User: The target is decorin from Clupeocephala: MSHLSYFFRRLGLSYNEISSVENGTLANVPHLRELHLDNNALTTVPAGLSDHKYIQVVYLHTNKISAVGTGDFCPPGLNHKKAMYSGISLFGNPVPYWEVQPITFRCVFDRSAIQLGNYRKK

The starting nanobody, numbered sequentially like the target, is: QVQLVESGGGSVQAGGSLRLSCAASGSTSSIYQMGWFRQAPGKEREGVAALITKTGTTYYADSVKGRFTVSLDNAKNTVYLQMNSLKPEDTALYYCAALRLYTSSSGTISIQTYWGQGTQVTVSA

Structure prediction before any mutation:
């Protein structure tokens, strides 16, 4: 029942040439709800999202992410101890949508909140 | 690597005004957001007001809108909280907080949160 972080709830980091997020750093903003990292140079999904209790929106579109693991967003299993995602964007990355396993998004409110886009070779 | 020093707390009668200051020192160029939190005895700490340093965008708790104003002196890395029309319910220990976003030369971002030690505000009826 803590209301500690109404004001550290959103980080808008779009268009910043970010190549990675330091492991463990998201624990320093435990009440973050929205993380906008679109239009950067990320090669991987940031670590720590699956353990982050309150995050609900993660924009990662238009980066250089080539693989998405089944544990990148959600804790193991269908146990939803963390807040459900209401928005995840991954379009405009090298990872093809058919290589992202559906169980990756087991902690999402609605599948329509996920934006993967169509991969096209040419 | 960021140090926050609050000042300006004190006692005032209801309807009065106080201005809190929070000076940031150290690695201040990478501070993304500064703000004010408060904690009354027996209550949970709550956010009061915050400011995004690069854009000047401000945020307020509903309980203080129209009465409190957060502002920043960029040259001094000092955030202020002007508190007007104070009520006994505003009595609390007020904390300054800073969110620092550091980007390494390799493009790796890290997030750090810093807290001041607090300044007491007491509003008597």
């Amino acid at each position: 029942m803590s209301h500690l972080s109404y004001f550290f709830r959103r980080l808008g980091l779009s268009y910043n040439e970010i190549s990675s997020v330091e492991n463990g750093t998201l624990a320093n903003v435990p009440h973050l709800r929205e993380l906008h990292l679109d239009n950067n140079a990320l090669t991987t999904v940031p670590a720590g999202l699956s353990d982050h209790k309150y995050i609900q929106v993660v924009y990662l579109h238009t980066n250089k992410i080539s693989a998405v693991g089944t544990g990148d967003f959600c804790p193991p299993g269908l146990n939803h101890k963390k807040a459900m995602y209401s928005g995840i964007s991954l379009f405009g990355n090298p990872v093809p949508y058919w290589e992202v396993q559906p169980i990756t998004f087991r902690c999402v409110f609605d599948r329509s909140a996920i934006q993967l886009g169509n991969y096209r070779k040419k | 690597q960021v140090q926050l020093v609050e000042s300006g707390g004190g006692s005032v009668q209801a309807g009065g005004s106080l201005r809190l200051s929070c000076a940031a020192s150290g690695s201040t160029s990478s501070i993304y957001q500064m703000g004010w939190f408060r904690q009354a005895p027996g209550k949970e700490r709550e956010g009061v007001a915050a400011l995004i340093t690069k854009t000047g965008t401000t945020y307020y708790a509903d309980s203080v809108k129209g009465r409190f104003t957060v502002s920043l002196d960029n040259a001094k890395n000092t955030v202020y909280l002007q508190m007007n029309s104070l009520k006994p319910e505003d009595t609390a220990l007020y904390y300054c907080a800073a969110l620092r976003l550091y980007t390494s030369s390799s493009g790796t971002i890290s997030i750090q949160t810093y807290w001041g030690q607090g300044t007491q505000v007491t509003v008597s009826a």

Model: All structures and binding effects here are computed rather than measured, and may be mistaken.

User: Binder Ala98 grazes decorin's Phe8, while Ile109 lies against its Leu13, Ile18 and Val21 and pairs backbones with Ser20 and Glu22. With Ala98Phe and Ile109Asp, would the binder hold more firmly?

Model: No, far less firmly, by prediction. No reliable pose emerges. Burying charge in a hydrophobic patch is a likely cost, though Phe98 may contribute.

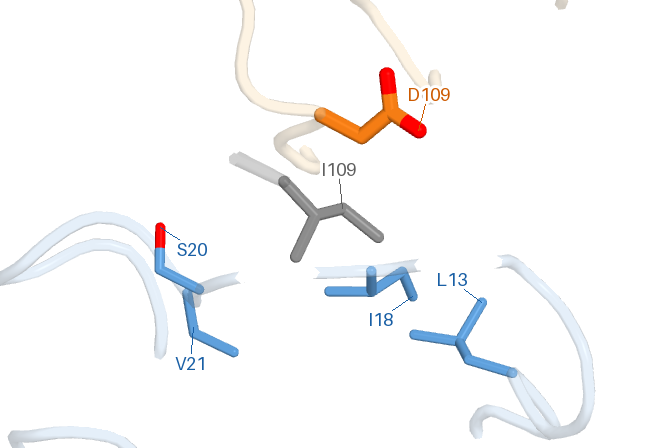
Ile109Asp is overlaid on the earlier pose, old side chain gray and new orange, with decorin's Leu13, Ile18 and Val21 blue. The close-ups each come from a single predicted structure, whose polar contacts are dashed; the text goes by what most predictions agree on, which may be fewer bonds.

User: Binder Tyr59 rests on decorin's Phe7. Would Tyr59Phe, with Ile109His at that hydrophobic patch, tighten or loosen the grip?

Model: Loosen it greatly, the prediction says. The binder again has no dependable placement; polar histidine may suit the patch poorly.

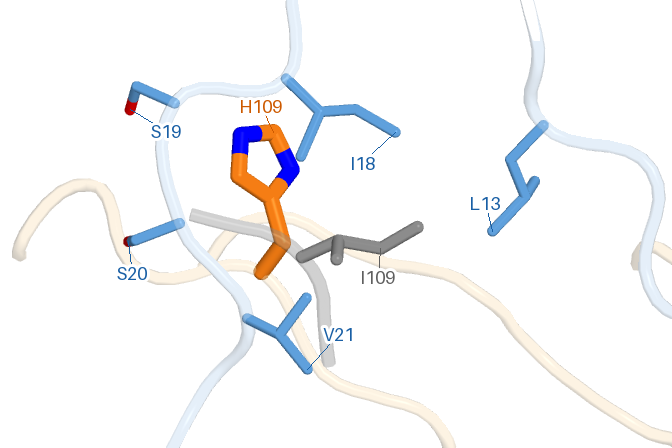
Ile109His is overlaid on the earlier pose beside decorin's Leu13, Ile18 and Val21.

User: How does Tyr59Asn with Ala98Leu, at the positions by decorin's Phe7 and Phe8, stack up against the template, our best design so far?

Model: Behind it in predicted binding. Asn59 still meets Phe7, but Leu98 has no stable contact. Contacts with decorin's Leu13, Thr25 and Val29 disappear elsewhere, suggesting that the binder's CDR3 loop shifts.

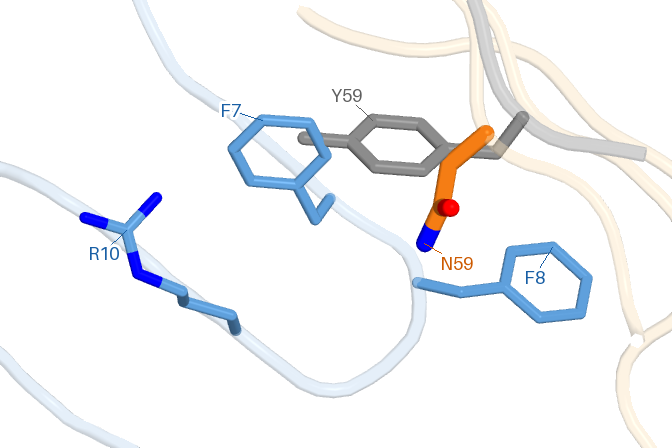
Tyr59Asn appears with decorin's Phe7, Phe8 and Arg10.

User: Binder Tyr32 touches decorin's Leu11 and hydrogen-bonds to its Gly12 backbone; Ile111 nestles against its Leu11, Thr25 and Val29. Tyr32Ile with Ile111Tyr: keep or toss?

Model: Toss; predicted binding worsens sharply. With no trustworthy pose, a lost hydrogen bond and crowding around Tyr111 are only guesses.

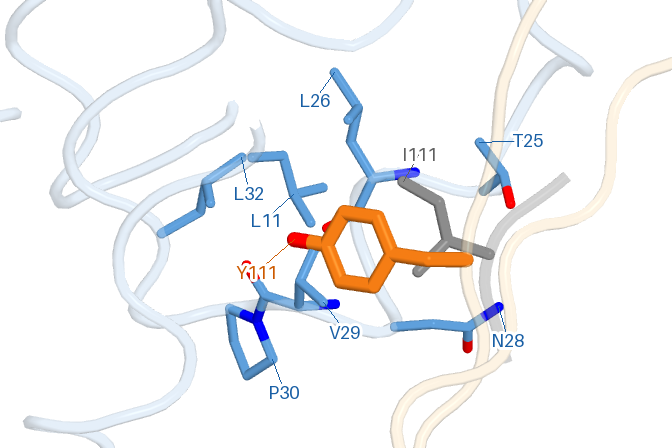
Ile111Tyr is overlaid on the earlier pose near decorin's Leu11, Thr25 and Val29.

User: Binder Ser106 has a backbone hydrogen bond to decorin's Ser19. With Ser106Asp, plus Ile109Tyr at the hydrophobic patch, would the hold be firmer?

Model: No, it is predicted to be much weaker. Both keep their backbone bonds, but Tyr109 misses decorin's Val21, and binder Tyr32 leaves Leu11 and Gly12 for Phe8. The bulky new ring may displace the binder.

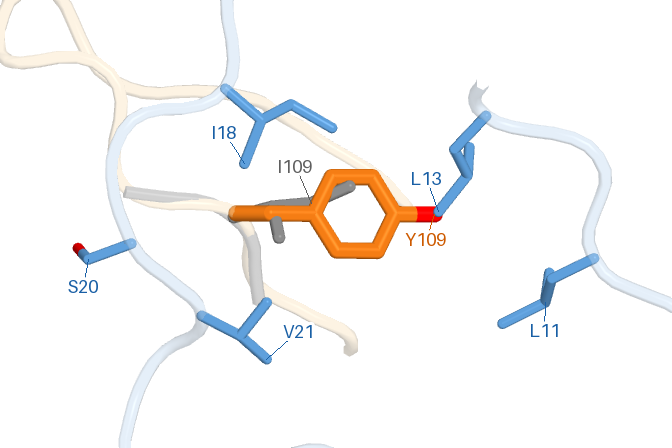
Ile109Tyr is shown among decorin's Leu13, Ile18 and Val21.

User: Binder Arg100 has no lasting contact, and Thr113 hydrogen-bonds to decorin's Asn28 backbone. Would Arg100His and Thr113Ile tighten or loosen the grip?

Model: Tighten it, as modelled, so this mutant becomes the template. Ile113 trades the bond for packing against decorin's Phe8 and Val29, while His100 stays unengaged and binder Ile109 loses Leu13. The added hydrophobic contact plausibly helps, although neither edit is tested alone.

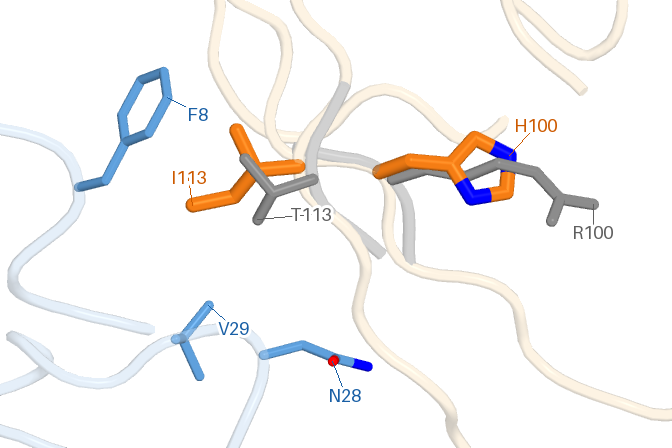
Thr113Ile and Arg100His appear with decorin's Phe8, Asn28 and Val29.

User: Binder Gly35 skims decorin's Phe8, and Ile109 now rests on its Ile18 and Val21. How does Gly35Ala with Ile109Val compare?

Model: Roughly level in predicted binding, so the template stays. Ala35 reaches Phe8, and Val109 preserves isoleucine's contacts, probably because it is also branched and nonpolar.

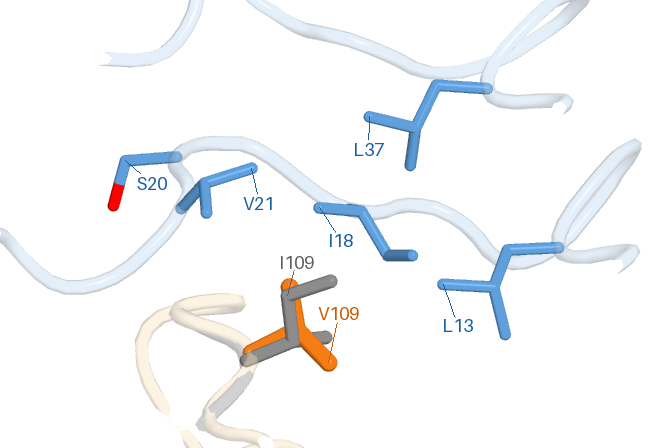
Ile109Val sits beside decorin's Ile18, Ser20 and Val21.

User: Binder Gln33 lies against decorin's Phe8 and bonds to its backbone; Thr108 bonds to decorin's Ser20 and touches Glu22. Gln33Arg with Thr108Ser: keep or toss?

Model: Toss; computed binding worsens. Arg33 bonds instead to the backbone of decorin's Phe7 and Arg10. Ser108 keeps Ser20 but loses Glu22, and backbone bonds to decorin's Ser20 and Thr25 vanish elsewhere. Either the longer arginine or the missing methyl could unsettle the fit.

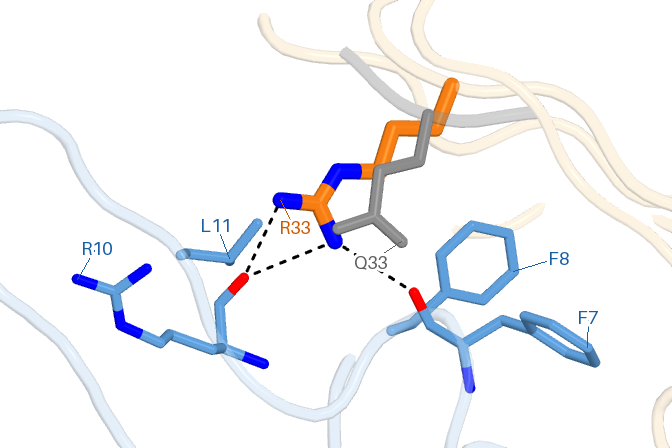
Gln33Arg is drawn with decorin's Phe7, Phe8 and Arg10.

User: Binder Gly107 pairs backbones with decorin's Ser19 and Ser20. With Gly107Arg, plus Gln33Glu beside decorin's Phe8, would the binder hold more firmly?

Model: Yes, more firmly in the prediction, and both edits enter the template. Arg107 keeps the pairing, lies along decorin's Ile18 and Ser19, and bonds to its Asn16 and Glu17 backbone. Glu33 still touches Phe8, here without the hydrogen bond. Arginine's reach to backbone oxygens may outweigh small losses elsewhere, though Glu33 could share the credit.

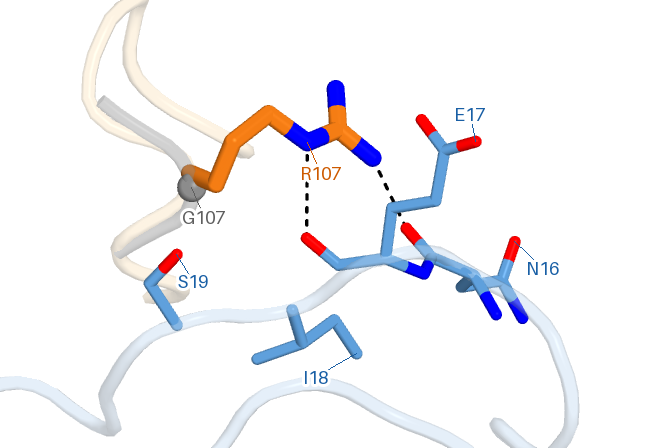
Gly107Arg appears alongside decorin's Asn16, Glu17, Ile18 and Ser19.

User: Binder Tyr59 still contacts decorin's Phe7, while Ser106 now only brushes Ser19. Would Tyr59Lys and Ser106Arg tighten or loosen the grip?

Model: Neither, the prediction suggests, and the template stands. Both contacts persist, though binder Gln112 loses a bond to decorin's Asn28. Lysine's long carbon chain may substitute for the ring.

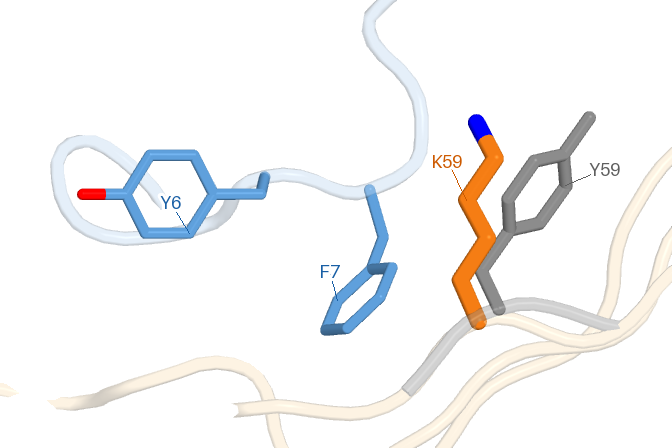
Tyr59Lys is shown by decorin's Tyr6 and Phe7.

User: Binder Met34 hardly reaches decorin's Phe8, and Leu101 touches its Leu13. How does Met34Leu with Leu101Val stack up?

Model: Ahead in predicted binding, making it the new template. Leu34 remains peripheral, while Val101 meets both Leu11 and Leu13 of decorin. Binder Ile111 regains packing on Thr25, though Gln112 loses its Asn28 bond. Compact valine may seat the loop better, but Leu34 could also matter.

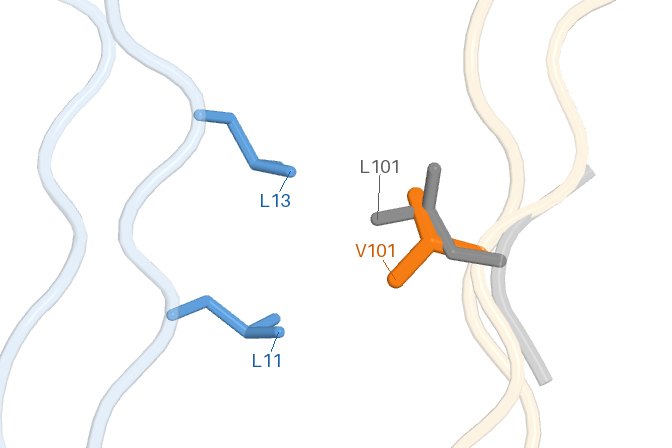
Leu101Val is drawn beside decorin's Leu11 and Leu13.

User: Binder Leu99 sits against decorin's Phe8 and Leu11, and Gly35 skims that same Phe8. Gly35Thr with Leu99His: keep or toss?

Model: Toss; expected binding falls steeply. Yet Thr35 meets decorin's Phe7 and Phe8, and His99 adds Val29. Contacts alone don't explain it; burying polar groups may be the cost.

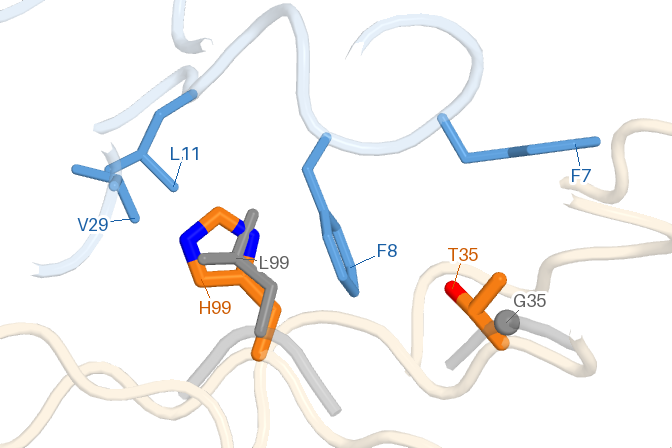
Leu99His and Gly35Thr appear with decorin's Phe7, Phe8, Leu11 and Val29.

User: Binder Ala98 and Ser106 only graze decorin's Phe8 and Ser19, respectively. Would Ala98Trp with Ser106Tyr give a firmer hold?

Model: No, a weaker one is predicted. Neither ring adds real contact, and packing on decorin's Leu11, Ser19 and Asn28 is reduced elsewhere. The bulk perhaps distorts the loop.

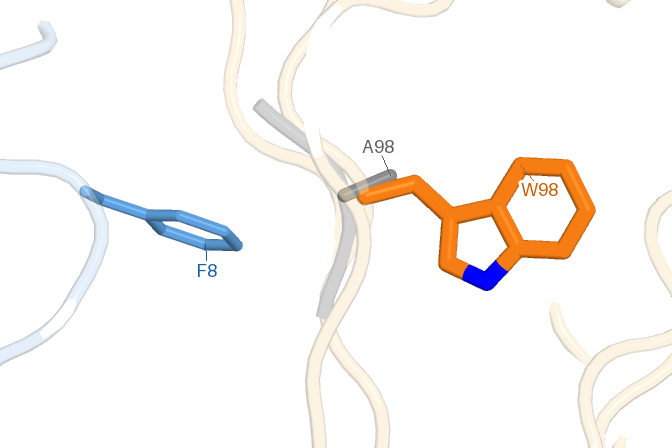
Ala98Trp is shown near decorin's Phe8.

User: Binder Tyr32 still engages decorin's Leu11 and Gly12, and Ile113 spans its Phe8 and Val29. Would Tyr32Ile and Ile113Phe tighten or loosen the grip?

Model: Loosen it greatly, as computed. Ile32 keeps Leu11 but has no hydroxyl to offer Gly12, and Phe113 retains only Phe8. Either loss could be responsible.

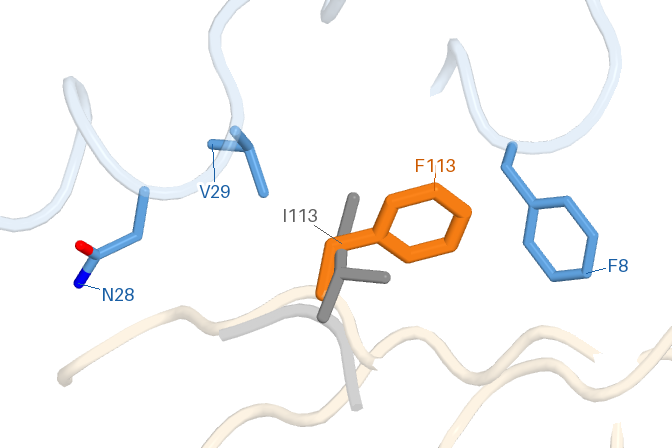
Ile113Phe appears beside decorin's Phe8, Asn28 and Val29.

User: Binder Gln112 leans on decorin's Asn28, and Leu99 on its Phe8 and Leu11. How does Leu99Ile with Gln112Ser compare with the template?

Model: About level in modelled binding, so neither edit is kept. Ile99 preserves both contacts, Ser112 scarcely reaches Asn28, and binder Val101 loses Leu11. A similarly sized aliphatic residue seems acceptable at 99.

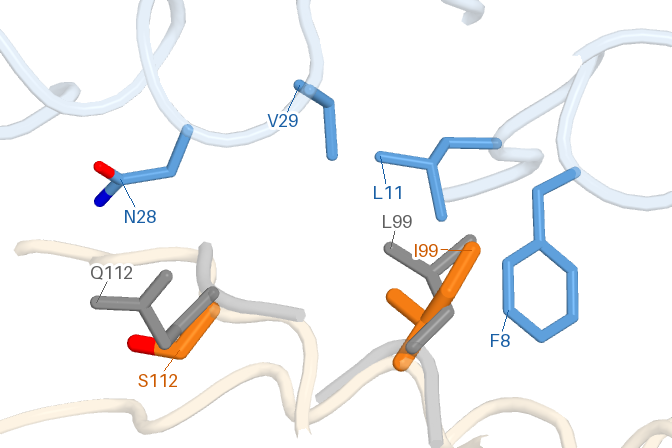
Leu99Ile and Gln112Ser are drawn with decorin's Phe8, Leu11, Asn28 and Val29.

User: Binder Tyr32 and Leu99 share decorin's Leu11, with the tyrosine also bonding to Gly12. Tyr32Ser with Leu99Phe: keep or toss?

Model: Toss; predicted binding is far worse. Ser32 loses Gly12 and nearly loses Leu11. Phe99 adds decorin's Val29, but binder Arg107 gives up some contact with Ser19 and Ser20. Serine is probably too short, and phenylalanine may crowd the site.

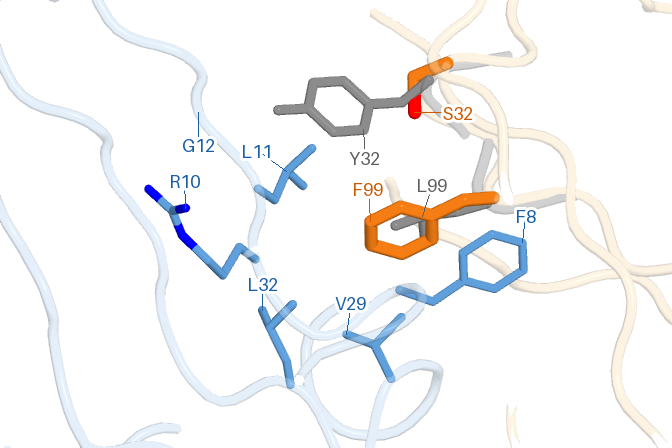
Leu99Phe and Tyr32Ser appear among decorin's Phe8, Leu11, Gly12 and Val29.

User: Which design is best overall, and what does decorin want from a binder?

Model: The best carries Gln33Glu, Met34Leu, Arg100His, Leu101Val, Gly107Arg and Thr113Ile. It has a confidently modelled interface and far better predicted binding than the start: QVQLVESGGGSVQAGGSLRLSCAASGSTSSIYELGWFRQAPGKEREGVAALITKTGTTYYADSVKGRFTVSLDNAKNTVYLQMNSLKPEDTALYYCAALHVYTSSSRTISIQIYWGQGTQVTVSA

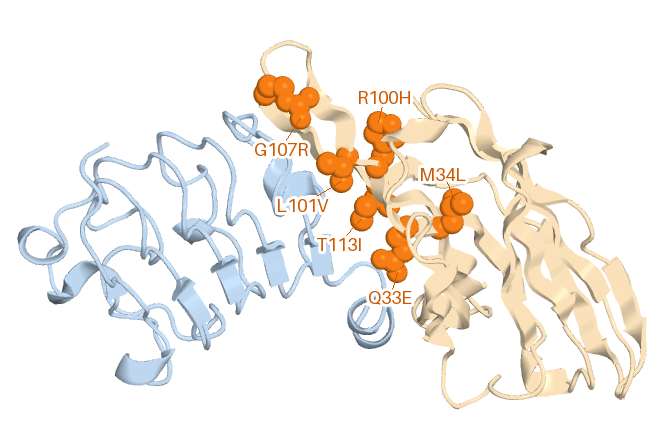
The final complex shows decorin in pale blue and the binder in pale orange, with changed side chains as orange spheres.

The predictions favor hydrophobic cover for decorin's Phe7, Phe8, Leu11, Leu13 and Val29. Binder Phe37 and Tyr59 supply part of it, alongside medium-sized aliphatic residues: leucine or isoleucine at 99, valine at 101, and isoleucine at 111 and 113. Position 109 suits isoleucine or valine against decorin's Ile18 and Val21.

For hydrogen bonds, they favor binder Tyr32 reaching decorin's Gly12, Arg107 reaching its Asn16 and Glu17, and Thr108 reaching its Ser20, with backbone pairing preserved at binder 107 and 109.

They disfavor replacing Tyr32, charged or ring-bearing residues at 109, rings at 99, 111 or 113, and bulk at 98. Because the edits come in pairs, each single-position preference remains an inference.